# Side-chain swaps in a minibinder against a tetratricopeptide repeat protein

The site on this tetratricopeptide repeat protein poses a problem of mixed chemistry: exposed nonpolar side chains lie among acidic, amide and basic groups. A binder has to cover the former without stripping the latter of water and leaving them unpaired. All complexes described here are computed models, and the outcomes drawn from them are predictions, not measurements.

Target sequence: MVFERKHAQEPEDAAGYLDRGNRYSRNGVYHKAIEDYGKAIEMEPEFAEAFYHRGCSWYEVGKNEYAIADLTRAIELDPMADSYYGQRAIVYIFQDEPELAQADEEVCQELRIRAQENKLAK

Starting binder, 64 residues: MKKFEELSPEDQVRHAELKAEFNEVMAARREAMKENPGGLEPAAHRYFFGKLLSLLAQLRALAQ

Folding the sequences together gives this model.
């Protein structure tokens, strides 16, 4: 049985491009994901999550320097997001930079502990 | 740091084993990331980070 191919509407905002980029990334189509995350950033230049996901996709295609740059920008925009440091730590392992990797992982864990403490204080 | 060619035959075998395991852990992480588009659960991330860092440290130790 052949499924009818849907005509995808072009996203209308940055969140829409982020969502389509995420769908491409789940399917391993990283070049298309990177393109869509770039469109999201063009529409919202301080969209930390879009920089984070584009960084992840750059890492998957072996462009570690581009990955570090995007993850660093995501961190500058949202310095409390533990996953941004966690991903950059992984990329630093790939670059044979274990000291930088460990430093980022320590921040990642510190932020996770802080978030858990805030939940318990409620 | 020693180059691969400067390692003993035993250490060359160990290096190849470590590299193979490193690549396997990376492939597993890639698959897990596909299933978790918002990012890995904290425990899964700690597992992958710890494993990859340990393997990197062992590879570096062979080169000393």
């Amino acid at each position: 049985m052949v499924f009818e191919r849907k005509h995808a509407q072009e996203p209308e905002d940055a969140a829409g491009y982020l969502d389509r980029g995420n769908r491409y990334s789940r399917n391993g189509v990283y070049h298309k994901a990177i393109e869509d995350y770039g469109k999201a950033i063009e529409m919202e230049p301080e969209f930390a999550e879009a920089f984070y996901h584009r960084g992840c996709s750059w890492y998957e295609v072996g462009k570690n320097e581009y990955a570090i740059a995007d993850l660093t920008r995501a961190i500058e925009l949202d310095p409390m997001a533990d996953s941004y440091y966690g991903q950059r730590a992984i990329v630093y392992i790939f670059q044979d930079e274990p000291e930088l990797a460990q430093a980022d992982e320590e921040v990642c864990q510190e932020l996770r502990i802080r978030a858990q403490e805030n939940k318990l204080a409620k | 740091m020693k180059k691969f060619e400067e390692l003993s035959p035993e250490d060359q075998v160990r290096h190849a084993e470590l590299k193979a395991e490193f690549n396997e852990v990376m492939a597993a992480r890639r698959e897990a990331m596909k299933e978790n588009p918002g990012g890995l659960e904290p425990a899964a991330h700690r597992y992958f980070f710890g494993k990859l860092l340990s393997l990197l440290a062992q590879l570096r130790a062979l080169a000393q």

The binder presents two helices. On the first, Phe22 and Met26 meet target Phe94, Arg29 hydrogen-bonds to target Gln87, and Arg30 pairs with target Glu60. On the second, Phe49, Leu52 and Leu53 gather around target Ile93, while Leu56 and Arg60 reach target Asp96. Each step is made from, and compared with, the incumbent, meaning the best design so far.

## Step 1. Met26Trp/Leu56Arg/Arg60Tyr

Met26Trp/Leu56Arg/Arg60Tyr is predicted to be deleterious, and the starting design remains the incumbent. Trp26 keeps contact with target Phe94 and adds a hydrogen bond to target Tyr59. Arg56 takes over the salt bridge to target Asp96 as Tyr60 disengages, but neither position still touches target Pro98. That lost coverage may outweigh the gains.

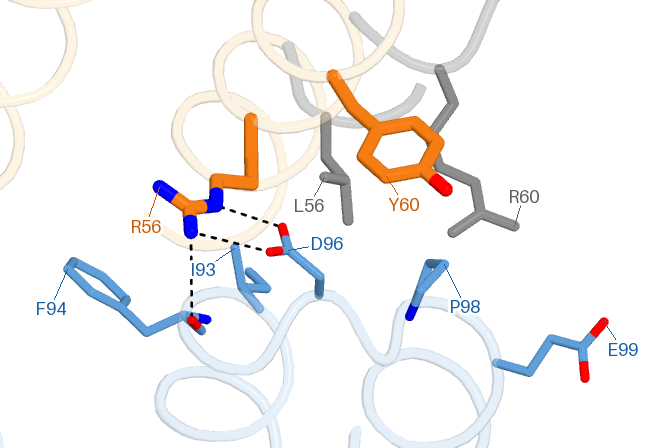
Leu56Arg/Arg60Tyr near target Ile93, Phe94, Asp96 and Pro98, with old side chains gray, new ones orange and target residues blue. These views use one predicted model apiece and draw its polar contacts as dashes; the discussion ignores those that don't recur across predictions.

## Step 2. Arg46Gln/Arg60Lys

The prediction for Arg46Gln/Arg60Lys is deleterious. Gln46 removes a positive charge from beside target Arg112 but only grazes target Gln109, against which the arginine rested. Lys60 preserves the salt bridge to target Asp96, yet it and Leu56 lose target Pro98. Reduced packing plausibly costs more than the relief of repulsion returns.

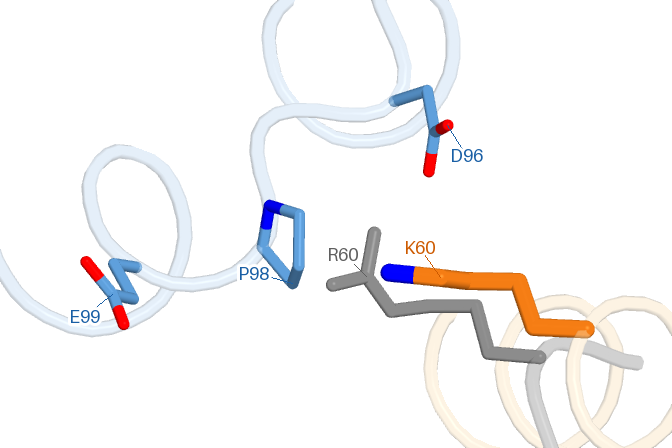
Arg60Lys beside target Asp96, Pro98 and Glu99.

## Step 3. Pro42Trp/His45Met/Phe49Gly

Pro42Trp/His45Met/Phe49Gly is predicted to be strongly deleterious, and the binder cannot be placed reliably. In the incumbent, Pro42 rests on target Arg112, His45 hydrogen-bonds to target Glu105, and Phe49 spans target Ala89, Ile90, Ile93 and Ala101. Glycine removes that ring and favors helix poorly, making it a likely contributor, although no swap is isolated.

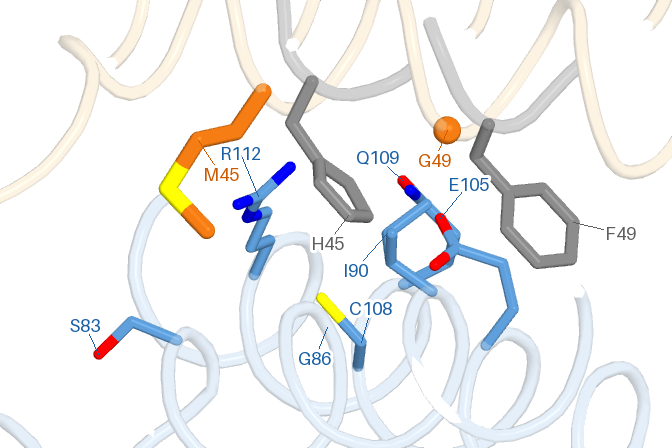
His45Met/Phe49Gly with target Gly86, Ile90, Glu105 and Arg112.

## Step 4. Arg46Gln/Arg60Tyr

Arg46Gln/Arg60Tyr has a strongly deleterious predicted effect and yields no dependable complex. It differs from the step 2 variant only in having tyrosine instead of lysine at position 60. The further decline suggests that a cation near target Asp96 matters, a role that Arg56 may fill in step 1.

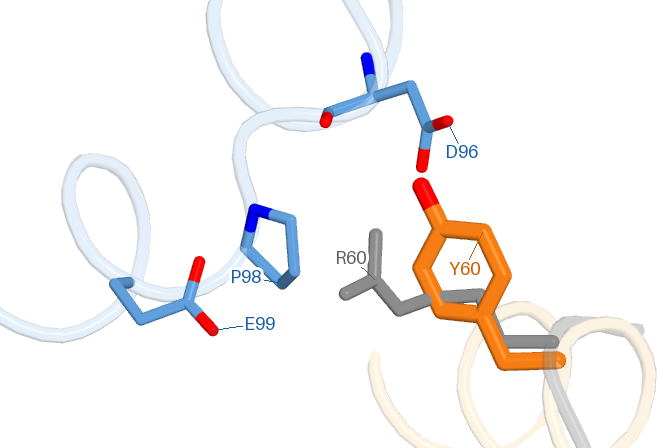
Arg60Tyr, overlaid on the incumbent's pose, near target Asp96, Pro98 and Glu99.

## Step 5. Phe49Pro/Leu52Phe

Together, Phe49Pro/Leu52Phe are predicted to be strongly deleterious, leaving the binding mode unresolved. Both original residues touch target Ile93. Proline removes the broad aromatic contact and lacks the backbone NH needed within a helix, so it probably disturbs the second helix. The effect of Phe52 cannot be separated.

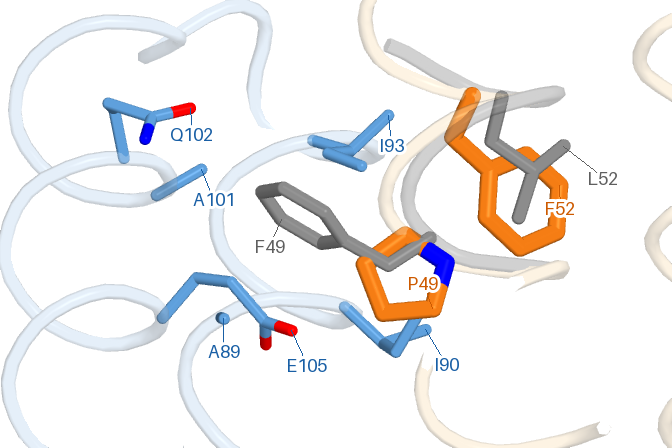
Phe49Pro/Leu52Phe, superimposed on the incumbent's pose, with target Ala89, Ile90, Ile93 and Ala101.

## Step 6. Arg29Ala/Leu52Pro

For Arg29Ala/Leu52Pro, the prediction is strongly deleterious, with no trustworthy placement. Alanine cannot reproduce the hydrogen bond from Arg29 to target Gln87 and offers little surface to target Ile90. Proline replaces a leucine that touches target Ile93 and may kink the helix. Both helices could therefore lose their footing.

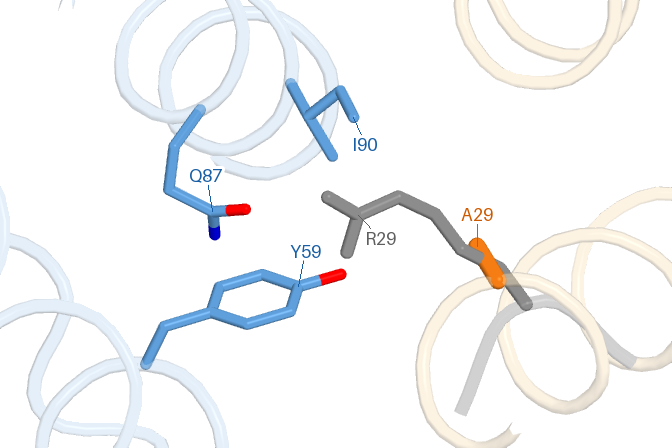
Arg29Ala opposite target Tyr59, Gln87 and Ile90.

## Step 7. Met26Arg/Leu56Phe

Met26Arg/Leu56Phe is predicted to be beneficial, and this variant becomes the incumbent. Binder Arg26 lies against target Phe94 as methionine did. Phe56 keeps contact with target Asp96 and trades target Pro98 for Ile93, while Leu52 shifts from target Ile93 to Ile90. The larger ring may cover the nonpolar patch better, but either swap could account for the gain.

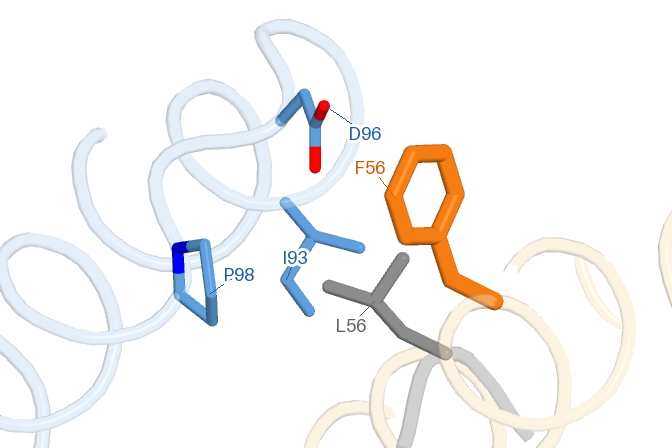
Leu56Phe among target Ile93, Asp96 and Pro98.

## Step 8. Gly38Ser/Gly39Ile

The loop swaps Gly38Ser/Gly39Ile are predicted to be deleterious. The glycines only skim the target, whereas Ser38 makes a backbone hydrogen bond to target Tyr52 and Ile39 settles against target Ser83. These added contacts do not explain the result. The turn between the helices may need backbone angles that glycine adopts more easily.

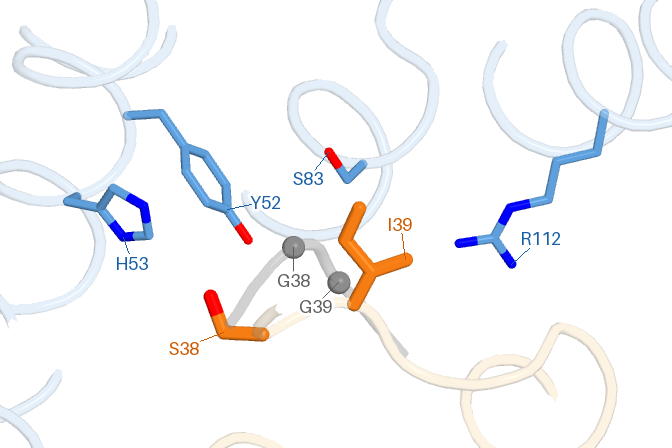
Gly38Ser/Gly39Ile near target Tyr52, His53 and Ser83.

## Step 9. Arg29Gln/Leu53Tyr

A strongly deleterious effect is predicted for Arg29Gln/Leu53Tyr. Gln29 hydrogen-bonds to target Tyr59, abandoning target Gln87 and Ile90. Tyr53 retains the leucine's contacts with target Ile93 and Pro98. Binder Arg26 gains a salt bridge to target Glu60, but binder Arg30, Lys34 and Phe49 each lose some packing. A shorter residue at 29 and a bulkier one at 53 may unsettle the fit.

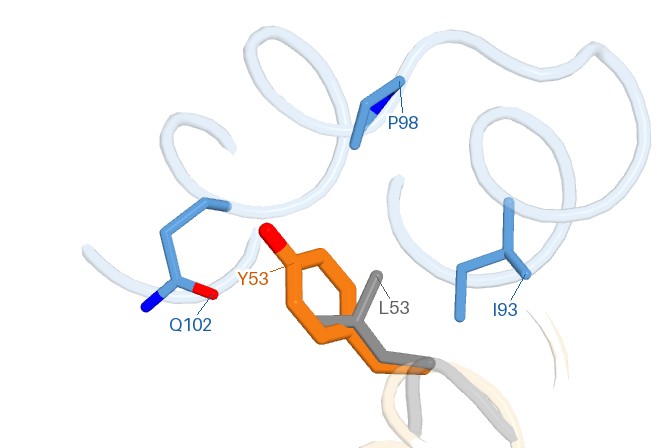
Leu53Tyr with target Ile93, Pro98 and Gln102.

## Step 10. Leu52Glu/Phe56Ile

Leu52Glu/Phe56Ile is predicted to be strongly deleterious, and no convincing complex emerges. The incumbent's Leu52 lies on target Ile90 and Phe94, where a carboxylate would probably be poorly solvated. Isoleucine at 56 puts a shorter, β-branched side chain in place of the ring that meets target Ile93 and Asp96, possibly compounding the loss.

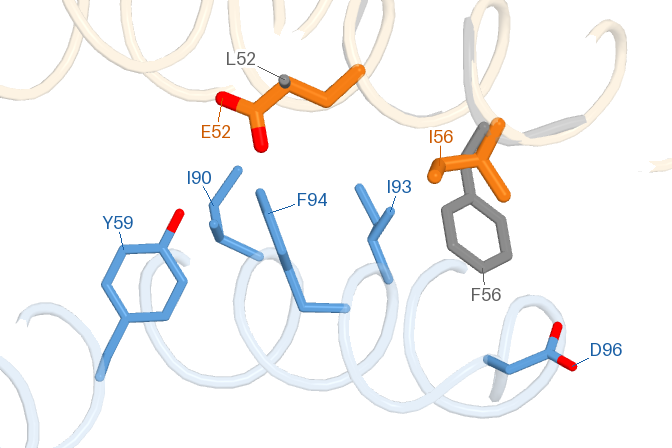
Leu52Glu/Phe56Ile, laid over the incumbent's pose, with target Ile90, Ile93, Phe94 and Asp96.

## Step 11. Met1Gly/Phe22Leu/Phe56Lys

The combination Met1Gly/Phe22Leu/Phe56Lys is predicted to be beneficial, and all three swaps pass into the new incumbent. Position 1 has no lasting target contact in either form, and Leu22 stays on target Phe94. Lys56 runs along target Ile93 and Phe94 and forms a salt bridge with Asp96, while Leu52 regains target Ile93. A hydrocarbon stem with a charged tip seems suited to this boundary, although its contribution is not isolated.

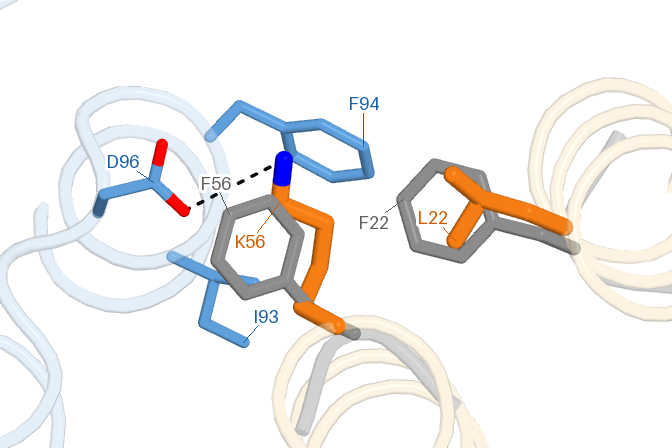
Phe22Leu/Phe56Lys around target Ile93, Phe94 and Asp96.

## Step 12. Arg29Ser/Leu53Trp

Arg29Ser/Leu53Trp is predicted to be deleterious. The short serine loses target Gln87 and Ile90, and Trp53 touches the same target residues as leucine, Ile93 and Pro98. Arg46 gains a hydrogen bond to target Gln109, but Arg60 loses its salt bridge to target Asp96. Extra bulk at 53 apparently does not repay these losses.

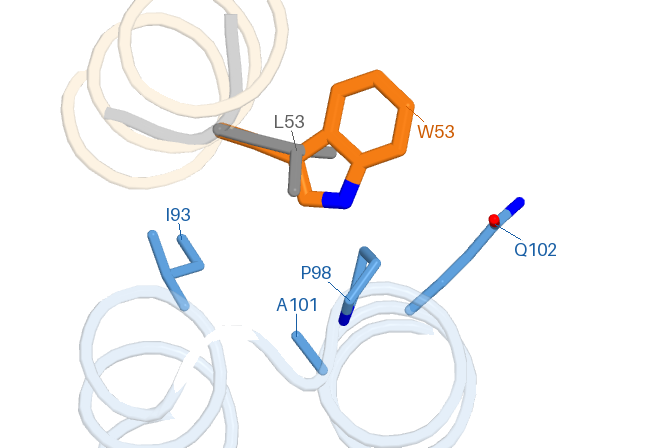
Leu53Trp beside target Ile93, Pro98, Ala101 and Gln102.

## Step 13. Leu22His/Arg60Ala

With Leu22His/Arg60Ala, the predicted effect is deleterious. His22 still meets target Phe94, though with a more polar surface, and Ala60 cannot pair with target Asp96. Leu52 also loses target Ile93, and Lys56 loses target Phe94. The result is consistent with Arg60 remaining useful even when Lys56 is present.

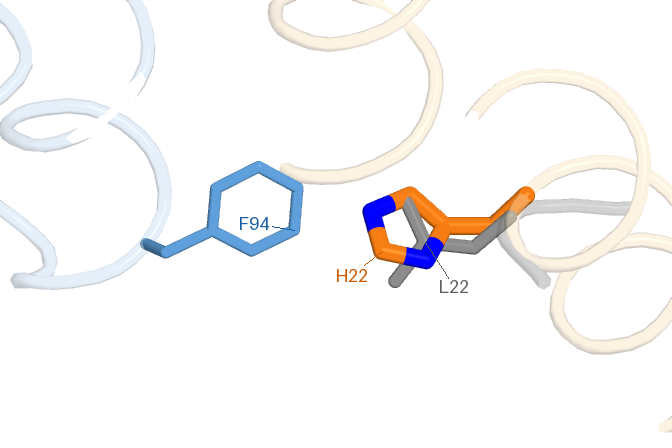
Leu22His next to target Phe94.

## Step 14. Lys34Glu/Pro37Lys/Leu52His

Lys34Glu/Pro37Lys/Leu52His is predicted to be strongly deleterious. Glu34 stays against target Arg26 without forming a salt bridge, and Lys37 loses the proline's faint contacts with target Tyr52 and His53. His52 keeps target Ile90, Ile93 and Phe94, but His45 slips off target Ile90 and Leu53 off target Pro98. A polar ring on nonpolar surface and a loosened loop are both plausible causes.

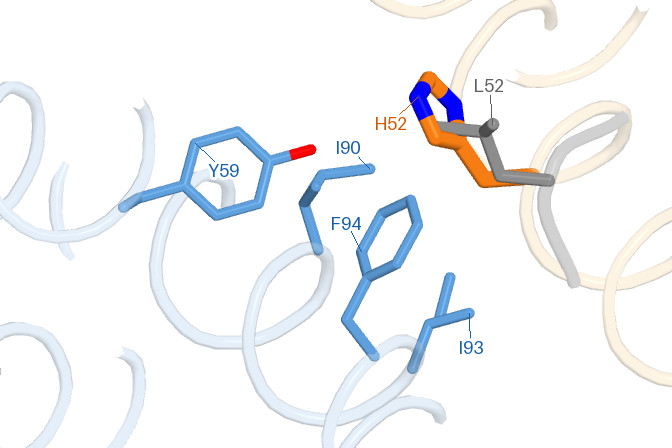
Leu52His facing target Tyr59, Ile90, Ile93 and Phe94.

## Step 15. Arg26Val/Phe49Val

The pair Arg26Val/Phe49Val is predicted to be deleterious. Val26 maintains contact with target Phe94. Val49, however, touches only target Glu105, giving up target Ala89, Ile90, Ile93, Ala101 and Gln102. New hydrogen bonds from the Pro42 backbone to target Gln109 and from His45 to the target Gly86 backbone seem insufficient to replace the ring.

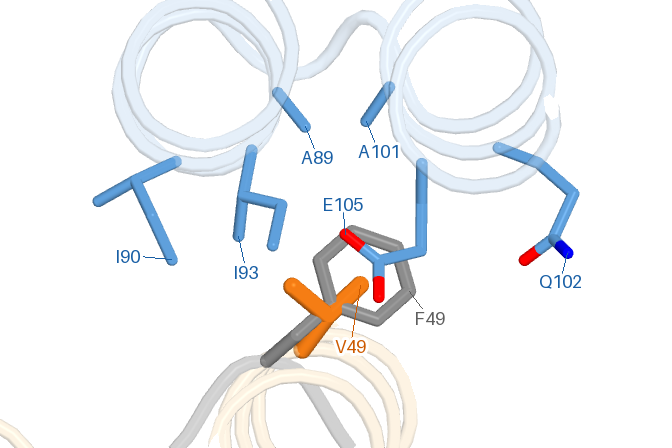
Phe49Val with target Ala89, Ile90, Ile93, Ala101 and Glu105.

## Step 16. Arg29Ile/Arg30His/Arg60Tyr

Replacing three arginines through Arg29Ile/Arg30His/Arg60Tyr is predicted to be strongly deleterious. Ile29 keeps target Ile90 but cannot hydrogen-bond to target Gln87. His30 exchanges a salt bridge for hydrogen bonds to target Tyr30 and Glu60, and Tyr60 leaves target Asp96. Removing so much positive charge opposite an acidic surface is a likely explanation.

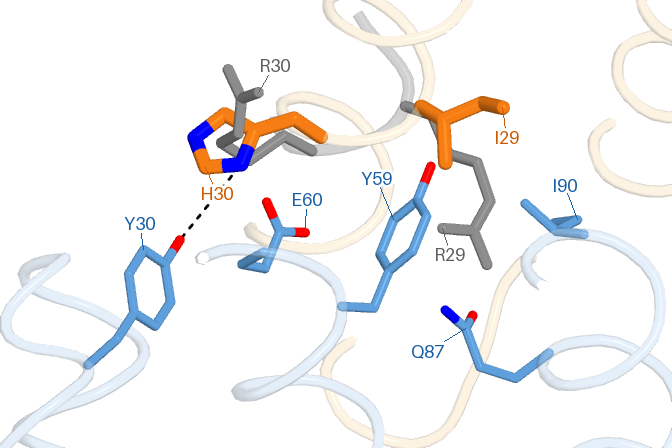
Arg29Ile/Arg30His near target Tyr30, Glu60, Gln87 and Ile90.

## Step 17. Leu22Met/Leu52Glu/Lys56Tyr

The predicted outcome of Leu22Met/Leu52Glu/Lys56Tyr is deleterious. Met22 and Glu52 both touch target Phe94, but the glutamate withdraws from target Ile90 and Ile93. Tyr56 preserves the lysine's packing and offers target Asp96 a hydrogen bond in place of a salt bridge. Poorer nonpolar coverage and the missing ion pair may each contribute.

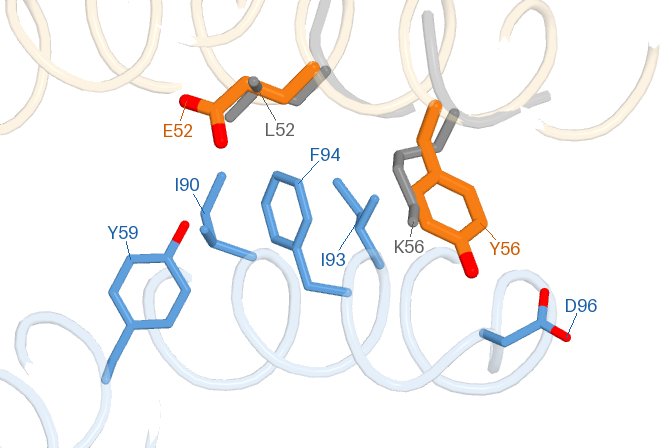
Leu52Glu/Lys56Tyr alongside target Ile90, Ile93, Phe94 and Asp96.

## Step 18. His45Tyr/Phe49Lys/Leu53Ala

His45Tyr/Phe49Lys/Leu53Ala is predicted to be strongly deleterious, and the binder's position becomes uncertain. Lysine brings charge to where Phe49 covers target Ala89, Ile90 and Ile93, and alanine shortens the side chain that reaches target Pro98. Tyr45 may also miss the histidine's hydrogen bond to target Glu105. Together, the swaps probably dismantle the second helix's contact face.

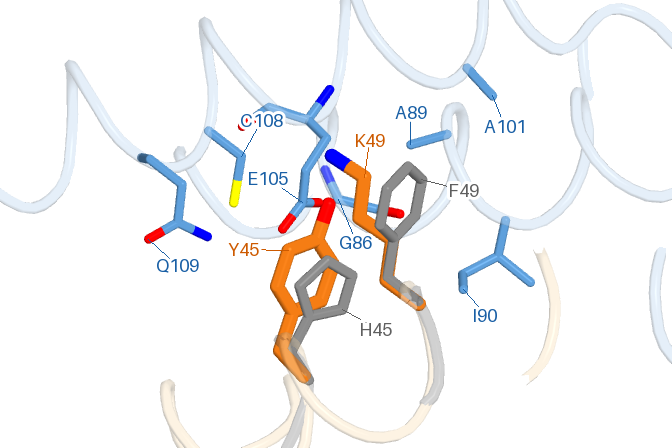
His45Tyr/Phe49Lys, placed on the incumbent's pose, with target Gly86, Ala89, Ile90 and Glu105.

## Step 19. Leu7Tyr/Arg46Lys/Leu52Phe

Leu7Tyr/Arg46Lys/Leu52Phe is predicted to be neutral, so the incumbent stands. Neither residue at position 7 engages the target. Lys46 avoids the arginine's close approach to target Arg112 but only brushes target Glu105 and Gln109. Phe52 covers target Ile90, Ile93 and Phe94 as leucine does, suggesting that either nonpolar residue fits. New polar contacts from binder Lys34 and Glu35 to target Arg26 bring no evident net gain.

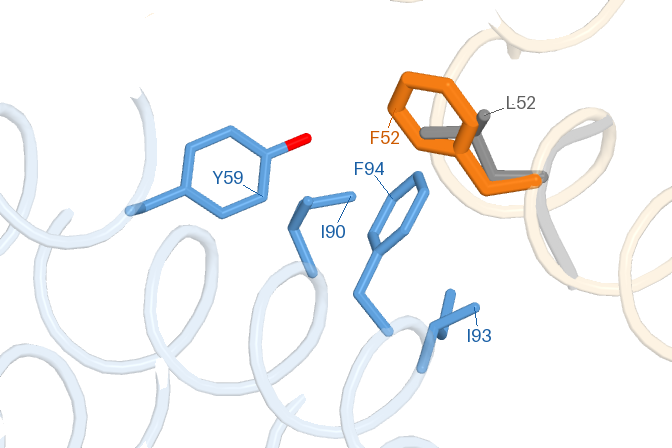
Leu52Phe against target Tyr59, Ile90, Ile93 and Phe94.

## The resulting design and the target's preferences

The best design overall is the step 11 variant, which is predicted to be far better than the start and differs from it by Met1Gly/Phe22Leu/Met26Arg/Leu56Lys. Its interface is modelled with confidence.

Final binder: GKKFEELSPEDQVRHAELKAELNEVRAARREAMKENPGGLEPAAHRYFFGKLLSLKAQLRALAQ

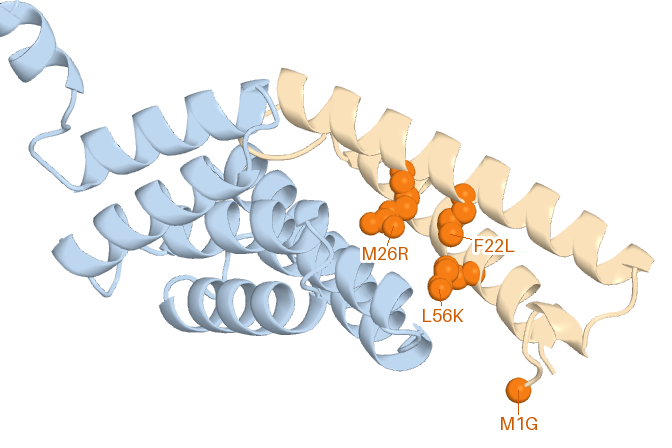
The whole final complex, with the target pale blue, the binder pale orange and side chains that differ from the start as orange spheres.

Because every step combines swaps, preferences at single positions are inferences. The predictions favor a nonpolar center over target Ile90, Ile93 and Phe94, with phenylalanine at binder position 49, leucine or phenylalanine at 52, and leucine at 53. Binder Leu22 and Arg26 complete the cover of target Phe94, which several other side chains can also reach.

Around this center, the predictions favor long cationic side chains: Arg29 toward target Gln87 and Ile90, Arg30 toward target Glu60, and Lys56 with Arg60 toward target Asp96. His45 supplies a hydrogen bond to target Glu105. They disfavor proline at 49 or 52, small or charged residues at 49, polar residues at 52, shortening Arg29, neutralizing Arg60, and replacing the loop glycines. Hydrogen bonds added at the edge do not appear to make up for lost central packing or lost salt bridges.